Client: The target is a carboxymuconolactone decarboxylase from Bacteroidota, or possibly one domain of it: MKFIKHTTETAPEKSKELLKKVLNKFGFIPNQDKILAISPSIYQAYNQSFDLFLGKSSLGLLEGQIVIMTASYENNSPYCMAVHTWGMEMTKVPKDVIESLRNGNPIADSRLEMLRDFTKKLMMNKGHLDEKILSAFFDTGFTQENVIEIIGGISAKTISNYVNVIAKTEVDEIMEKYKWEK

The starting binder is a 94-residue minibinder: DDEDVVEIEIENKKGKTLKFYADVEELLKAVRKAIYNGENASLPEVKKGERVFFYTLEDDYVVLVRDEKEKGFYIELDEEEMEDFLDYVEELLQ

Predicted complex (target, then binder):
């Protein structure tokens, strides 16, 4: 049984405005958004939390993308891995960082690797981190605000990771070369 | 000079084509932004319902046209093709 993929004409009224914003921003509606539109409240919550995390957090854009890719890798979401690879290409993230994230391997830069590893451990242990892990993270220069923001990023990404996995969301044609599987 | 809208056709080396309408001055700005700044760009709407987007990737570019039925069409251009396109657009303003 396939999940409904809405258009700007078929969607619930409150989702139509959100779909039109995405269409104006990207020039197309990503397949994920067509499915998220089934639930206007969750589609809105996802957009707001993702935009706040990536655009307004005290992490930088590169750091936020590392959190998002780490979460998508750990949740084994092929759609999310593809779309965020495309996003990292557009924002000129170094190829070696992209390859490390796509393969689940350590990043060469030690600060960025601390972020990747901390995000992974946070997800694997469901927040139950010993003080040595927290201390190492803070000693690298990250803050308590960053910890809360990472949890926010993981939370937002879990919505899309799970939706895309359960709905078996197809990768958009424009992103085909970024297809991913573990 | 304010209404200098032209139908643009791009063809890549693989024989794929894309057509859209554009204000030539706005098109030149978008193409220069993509090539020289490495930044994504979009055109203002000149044909009702049609939007045009330029995406910069590491080694190539994507031009995406969304038509009035909200369907998207795209073409990939390498660096040489995009530079040739820039030359074409510059000649349109002469």
């Amino acid at each position: 049984m396939k999940f409904i993929k809405h258009t700007t004409e078929t969607a619930p009224e409150k989702s139509k405005e959100l779909l039109k914003k995405v269409l104006n921003k990207f020039g197309f509606i990503p397949n994920q958004d067509k499915i998220l539109a089934i639930s206007p409240s969750i589609y809105q919550a996802y957009n707001q939390s993702f935009d706040l995390f990536l655009g307004k957090s005290s992490l930088g854009l590169l750091e936020g993308q590392i959190v998002i890719m780490t979460a998508s890798y750990e949740n084994n979401s092929p759609y999310c891995m593809a779309v965020h690879t495309w996003g990292m290409e557009m924002t000129k993230v170094p190829k070696d960082v992209i390859e490390s994230l796509r393969n689940g391997n350590p990043i060469a830069d030690s600060r960025l690797e601390m972020l990747r590893d901390f995000t992974k451990k946070l997800m694997m242990n469901k927040g139950h981190l010993d003080e040595k892990i927290l201390s190492a993270f803070f000693d690298t220069g990250f803050t308590q605000e960053n910890v809360i923001e990472i949890i926010g990023g993981i939370s937002a990404k879990t919505i899309s990771n799970y939706v895309n996995v359960i709905a078996k969301t197809e990768v958009d044609e424009i992103m085909e070369k970024y297809k991913w599987e573990k | 000079d304010d209404e200098d809208v032209v139908e643009i056709e791009i063809e890549n080396k693989k024989g794929k084509t894309l057509k859209f309408y554009a204000d030539v001055e706005e098109l030149l700005k978008a193409v220069r932004k993509a090539i020289y700044n490495g930044e994504n760009a979009s055109l203002p709407e000149v044909k009702k319902g049609e939007r045009v987007f330029f995406y910069t990737l590491e080694d190539d570019y994507v031009v995406l046209v969304r038509d009035e039925k909200e369907k998207g069409f795209y073409i990939e251009l390498d660096e040489e093709e995009m530079e040739d396109f820039l030359d074409y657009v510059e000649e349109l303003l002469q």

Where do they meet?

Consultant: The site spans target residues L23 to F28 with nearby T8, a stretch from W86 to I98, and E173 to Y178. The binder presents three strands and a loop to it. All structures and outcomes here are computed rather than measured, with each effect drawn from comparing predicted interfaces. Each trial is judged against the baseline, the best design so far.

Client: Up, down or flat: binding after F53H, L64H and Y74R together?

Consultant: Far down, in the prediction. These binder strand residues originally rest on the target: F53 on F26 and G27, L64 on G27 and F28, Y74 on E173 and I174. The variant has no reliable placement. More polar side chains probably suit these largely nonpolar contacts poorly, though no single edit can be blamed.

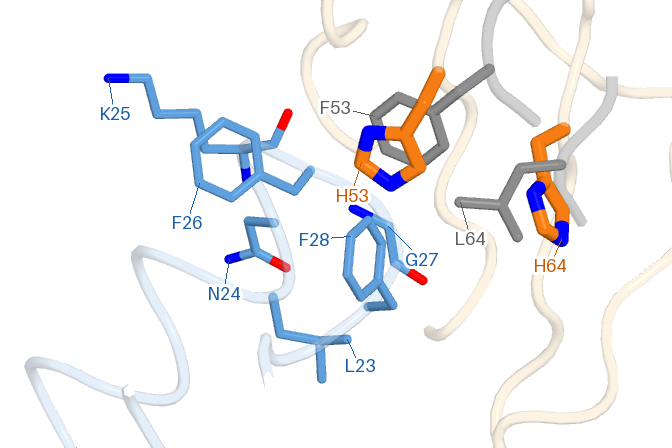
F53H and L64H beside target L23 to F28, with old side chains gray, new ones orange and target residues blue. Dashes in these pictures mark polar contacts in a single prediction; the text counts only contacts that most of the models share.

Client: Would F53W help or hurt?

Consultant: Neither, really, as modelled. Tryptophan keeps the contact with target F26 and G27 and adds a hydrogen bond to the backbone of target K25. The position seems to have room for a larger aromatic without rewarding it, so F53 stays.

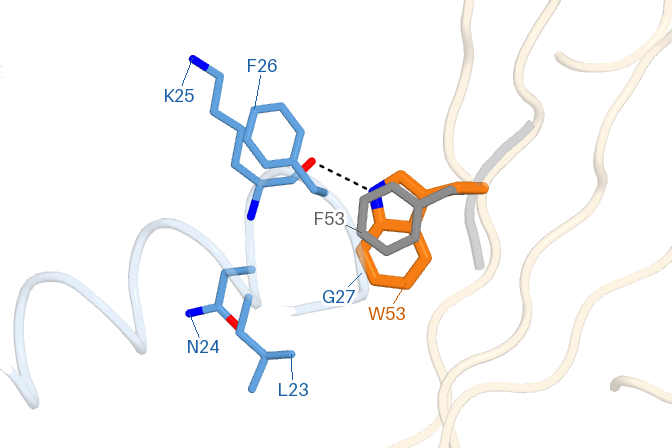
F53W beside target K25, F26 and G27.

Client: Which direction does binding take with Y55K?

Consultant: Steeply downward, by the prediction. Binder Y55, on the same strand as F53, lies against target W86 and M90 while hydrogen-bonding to the backbone of target F26. With lysine, no convincing complex forms. A flexible, charged chain probably cannot replace a ring with a well-placed hydroxyl.

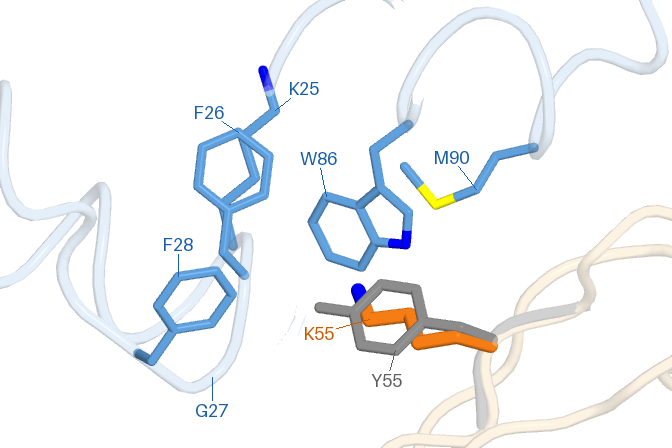
Y55K, laid onto the earlier design's pose, near target F26, W86 and M90.

Client: What do L64A, E70D and Y74E do to affinity?

Consultant: They are predicted to lower it greatly, leaving the binder's position uncertain. Alanine offers less surface to target G27 and F28, and glutamate puts a negative charge by target E173. Binder E70 hydrogen-bonds to target T8 and touches L23, which the shorter aspartate may not reach. Any of these could contribute.

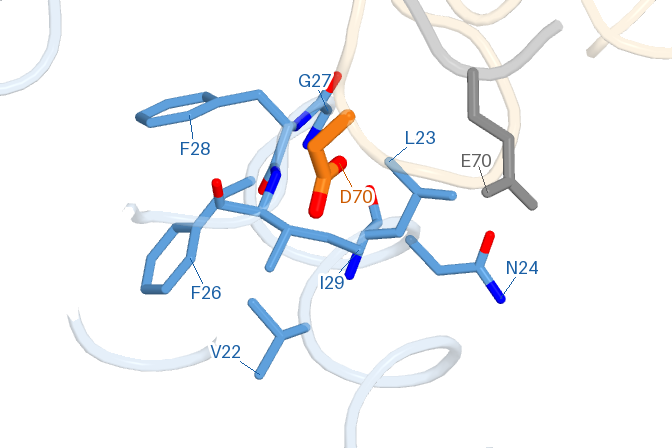
E70D, laid onto the earlier design's pose, near target L23, F26, G27 and F28.

Client: Assume E58N, L64S and E70Q are introduced. Is binding predicted to drop?

Consultant: Yes, sharply. Binder E58, in a loop, forms a salt bridge with target K95 but also sits near the like-charged E89. Asparagine removes that charge, glutamine neutralizes binder E70, and serine shrinks binder L64. No dependable pose remains. All three failed combinations replace L64, which makes it a suspect without isolating it.

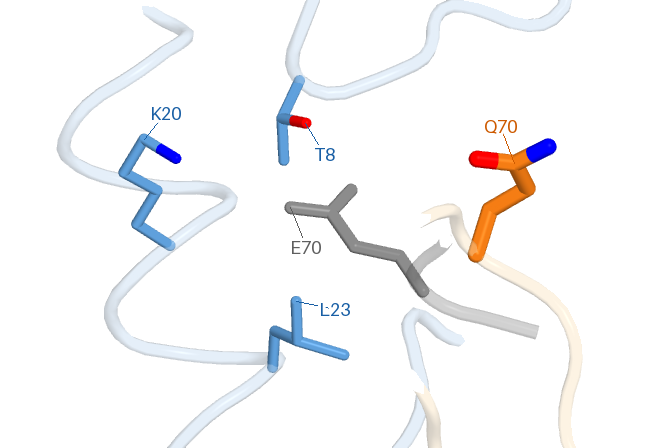
E70Q, laid onto the earlier design's pose, near target T8, K20 and L23.

Client: Would the R51N variant outcompete the baseline?

Consultant: No, it is expected to lose badly. Binder R51, on a strand, only grazes target N24, yet the variant finds no settled placement. The contacts don't explain a loss this large.

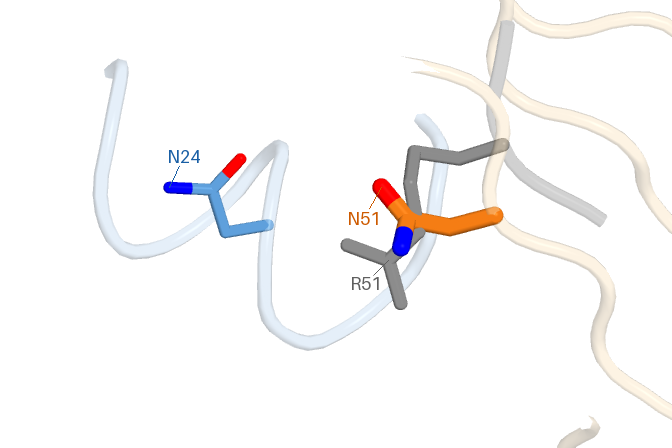
R51N beside target N24.

Client: Is binding up, down or flat after T56W?

Consultant: Predicted to be far down. Binder T56, next to Y55, hydrogen-bonds to target K92, and with tryptophan the complex becomes uncertain. The likely cost is losing a small polar partner for that lysine, perhaps with crowding as well.

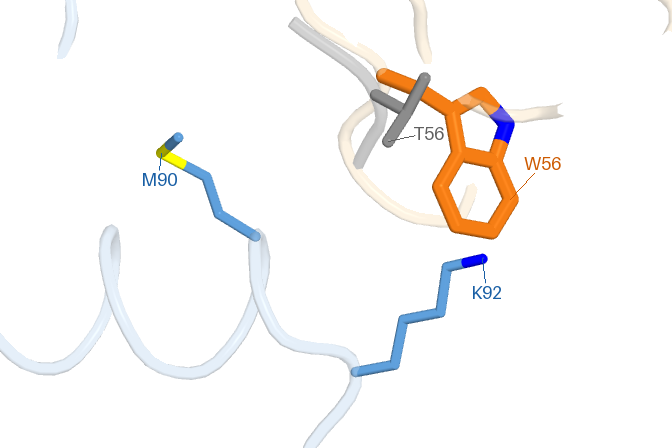
T56W near target M90 and K92.

Client: Does G72S help or hurt the interaction?

Consultant: It helps greatly in the prediction. Binder G72, on the strand between E70 and Y74, makes no consistent target contact. Serine hydrogen-bonds to the backbone of target G27. Glycine leaves its backbone accessible, so a short polar side chain is a natural partner, and serine may also steady the binder's strand. G72S joins the baseline.

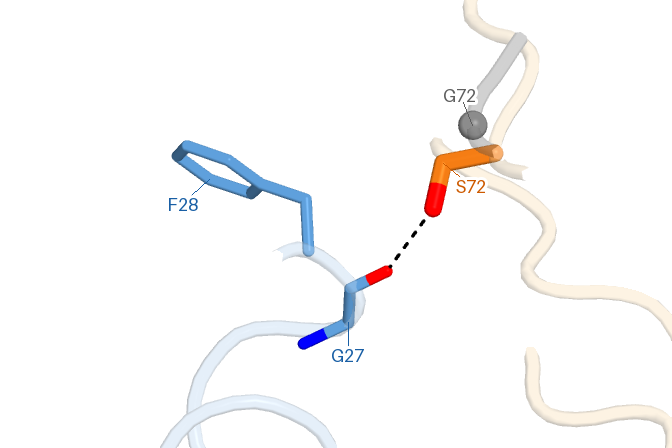
G72S beside target G27 and F28.

Client: Which way does binding move with G38Y, Y55I and L57D?

Consultant: Strongly downward, as computed, with no trustworthy pose. Binder G38, in a loop, only brushes target M90 and K92, and binder L57 has a backbone hydrogen bond to K92. The edits add bulk at 38, put charge at 57 and remove the hydroxyl that reaches target F26 from 55. This trial cannot separate their effects.

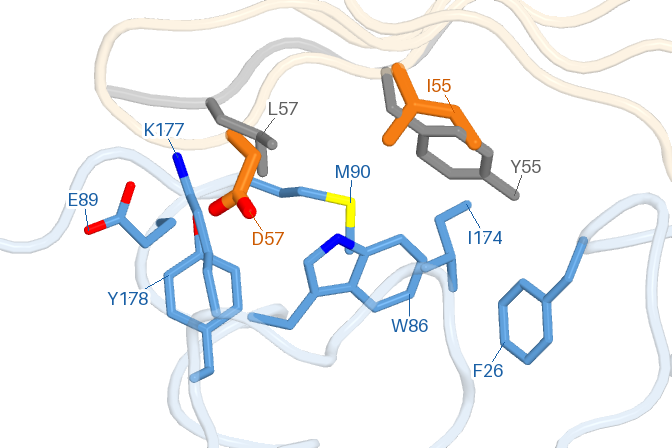
Y55I and L57D, laid onto the earlier design's pose, near target F26, W86, E89 and M90.

Client: What does V24A do to affinity?

Consultant: Nothing meaningful; predicted affinity holds steady. Binder position 24 is in a helix, and neither valine nor alanine makes lasting contact with the target. The baseline keeps valine.

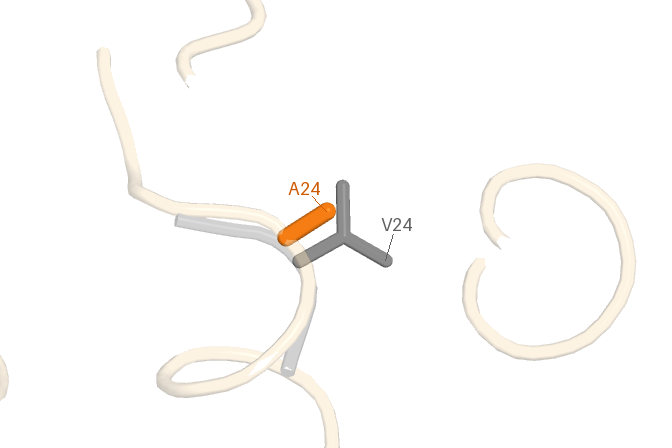
V24A, with no target residue close enough to be drawn.

Client: Suppose Y55I is made alone. Is binding predicted to drop?

Consultant: Yes, a long way. Isoleucine still touches target W86 and M90, but the hydrogen bond to the backbone of target F26 disappears. Nonpolar contact alone is evidently not enough. With the lysine result, this suggests the position needs tyrosine's ring and hydroxyl to span both patches.

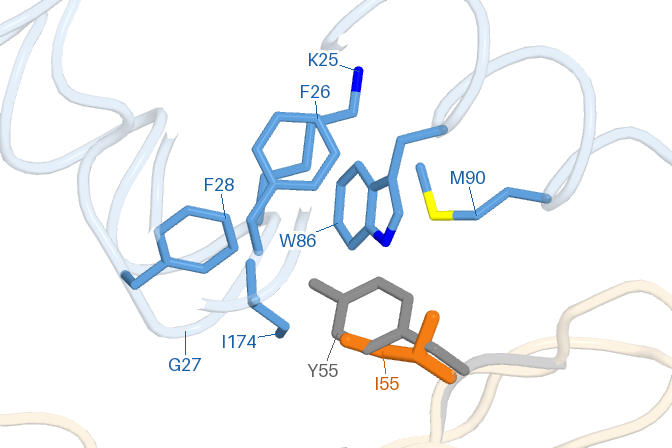
Y55I near target F26, W86 and M90.

Client: Would a variant with N40P, T56I and E58I beat the baseline?

Consultant: No, it is predicted to fall far behind. Binder position 40, in a loop, loses a faint touch on target M90. Position 56 trades its hydrogen bond to target K92 for a glancing contact with M90. Position 58 rests on target E89 but loses its backbone bond there and its salt bridge to K95. Binder L57's backbone bond to K92 goes too. With so much changed, the cause stays open.

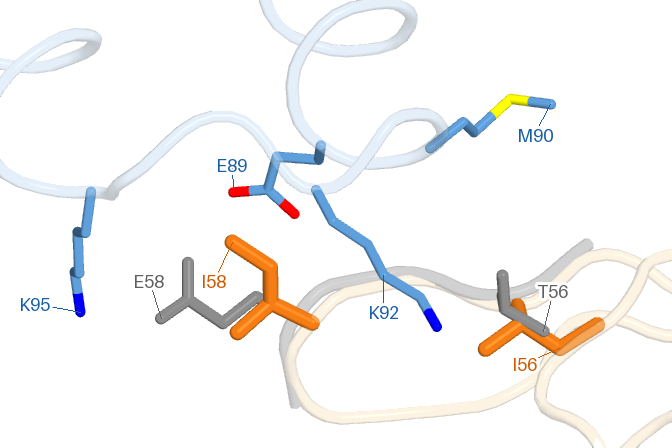
E58I and T56I near target E89, M90, K92 and K95.

Client: Up, down or flat with E58I alone?

Consultant: Up, in the prediction. Isoleucine keeps the backbone bond to target E89 and nestles against E89, K92 and K95. Escaping repulsion from E89 and covering the nonpolar stems of these side chains probably outweighs the lost salt bridge. The backbone bond to target K92 shifts from binder L57 to G38, and L57 gains contact with target E89. E58I joins the baseline, and the previous loss now points toward T56I, N40P or the combination.

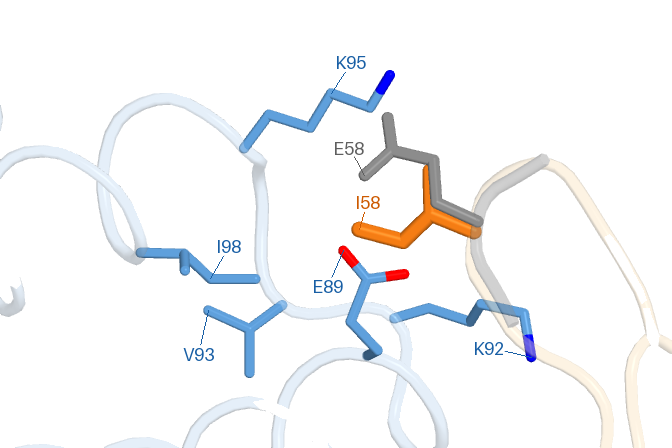
E58I among target E89, K92, V93, K95 and I98.

Client: Would D59E, V62W and Y74W help or hurt?

Consultant: They are predicted to hurt severely, and the binder cannot be placed reliably. In the baseline, binder D59 pairs with target K95, binder V62 and Y74 both touch target I174, and Y74 hydrogen-bonds to the backbone of target E173. Two tryptophans may overcrowd I174, or the longer glutamate may disturb the salt bridge.

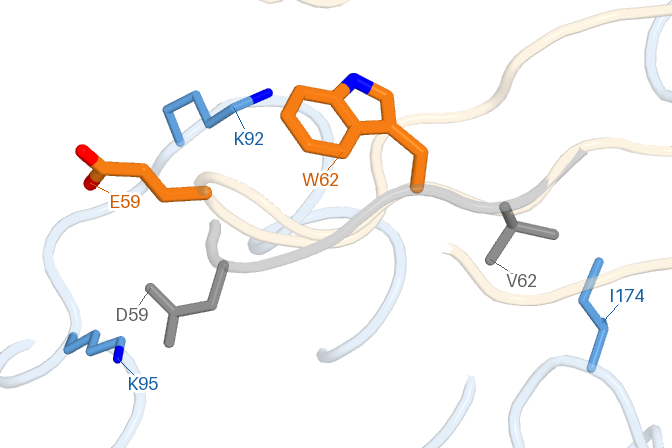
D59E and V62W, laid onto the earlier design's pose, near target K92, K95 and I174.

Client: What is the direction of change for V63I, Y74F and E76I?

Consultant: Upward: modelled binding improves. Binder F74 stays against target E173 and I174 without tyrosine's hydrogen bond. Binder positions 63 and 76, on neighboring strands, make no steady target contact before or after. Isoleucine suits strands and might firm up the sheet, but the contacts don't explain the gain and no edit can take sole credit. All three enter the baseline.

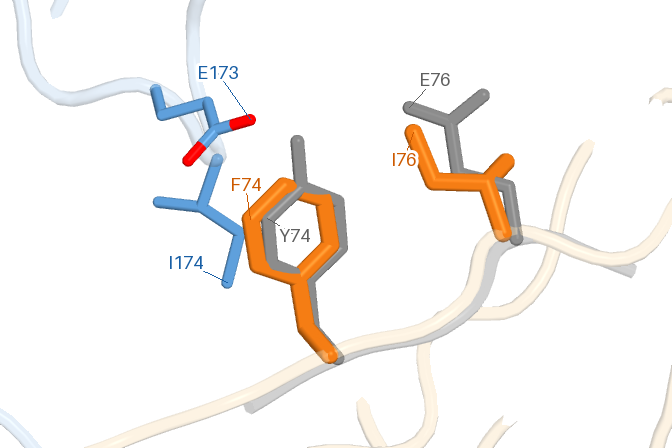
Y74F and E76I, with target E173 and I174.

Client: What does L57Y do to affinity?

Consultant: It lowers predicted affinity. Binder L57 now sits against target W86, E89 and Y178. Tyrosine keeps W86, hydrogen-bonds to it and reaches M90, while binder Y55 picks up target I174. However, the contacts with E89 and Y178 are lost, so leucine's shape seems worth more here than an extra hydrogen bond. L57 stays.

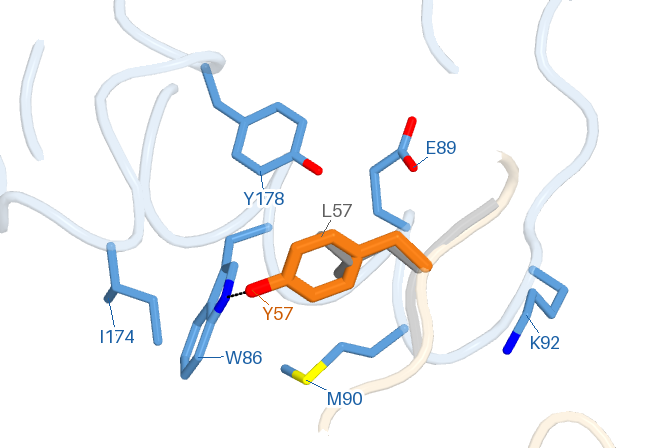
L57Y near target W86, E89, M90 and Y178.

Client: Assume F74L is introduced. Is binding predicted to drop?

Consultant: No, it is predicted to stay level. Leucine covers target E173 and I174 as phenylalanine does. Binder Y55 gains contact with target I174, while binder L57 loses target W86. An aromatic ring appears optional here, and the baseline keeps F74.

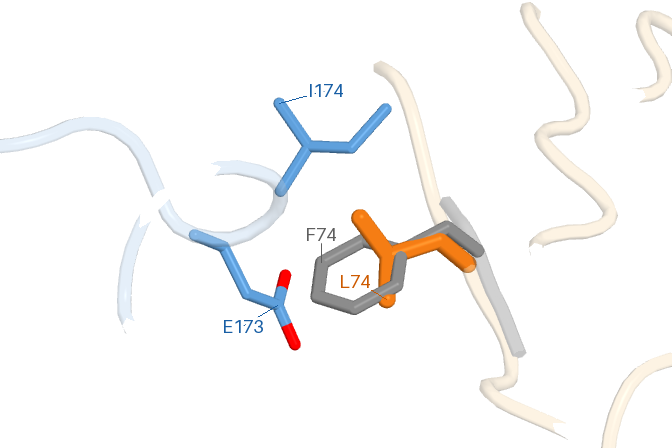
F74L beside target E173 and I174.

Client: Which design is best overall?

Consultant: The one carrying E58I, V63I, G72S, Y74F and E76I. It has a confidently modelled interface and is predicted to bind far better than the start: DDEDVVEIEIENKKGKTLKFYADVEELLKAVRKAIYNGENASLPEVKKGERVFFYTLIDDYVILVRDEKEKSFFIILDEEEMEDFLDYVEELLQ

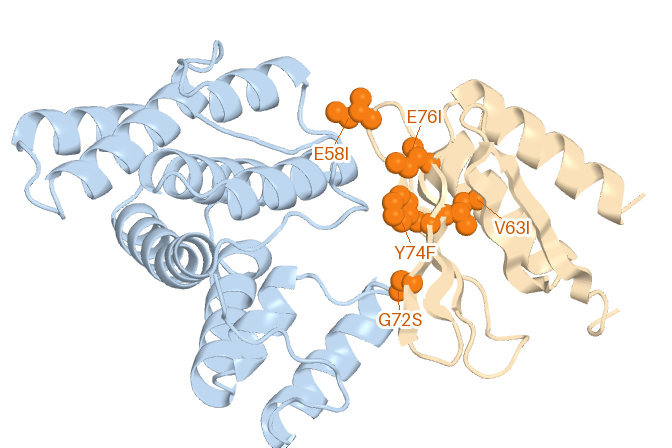
The whole final complex, with the target pale blue, the binder pale orange and side chains that differ from the start as orange spheres.

Client: So what does this target want from a binder?

Consultant: The predictions favor nonpolar coverage with a few well-placed hydrogen bonds. Around target F26 to F28, they favor tyrosine at binder 55, which also reaches target W86 and M90, serine at 72 for the target's G27 backbone, and phenylalanine or tryptophan at 53. Binder L64 looks worth keeping, though it is only tested in combinations.

Around target E89 to K95, they favor small, polar threonine at binder 56, leucine at 57 and isoleucine rather than glutamate at 58. Against target I174, phenylalanine or leucine serves at binder 74, alongside V62. The final model also keeps salt bridges from binder D59 and D60 to target K95 and K177, and hydrogen bonds from binder R66 and E70 to target N24 and T8, though their individual worth is unknown.

The predictions argue against lysine or isoleucine at binder 55, large rings at 56 or 57, and asparagine in place of R51, however slight that arginine's contact looks.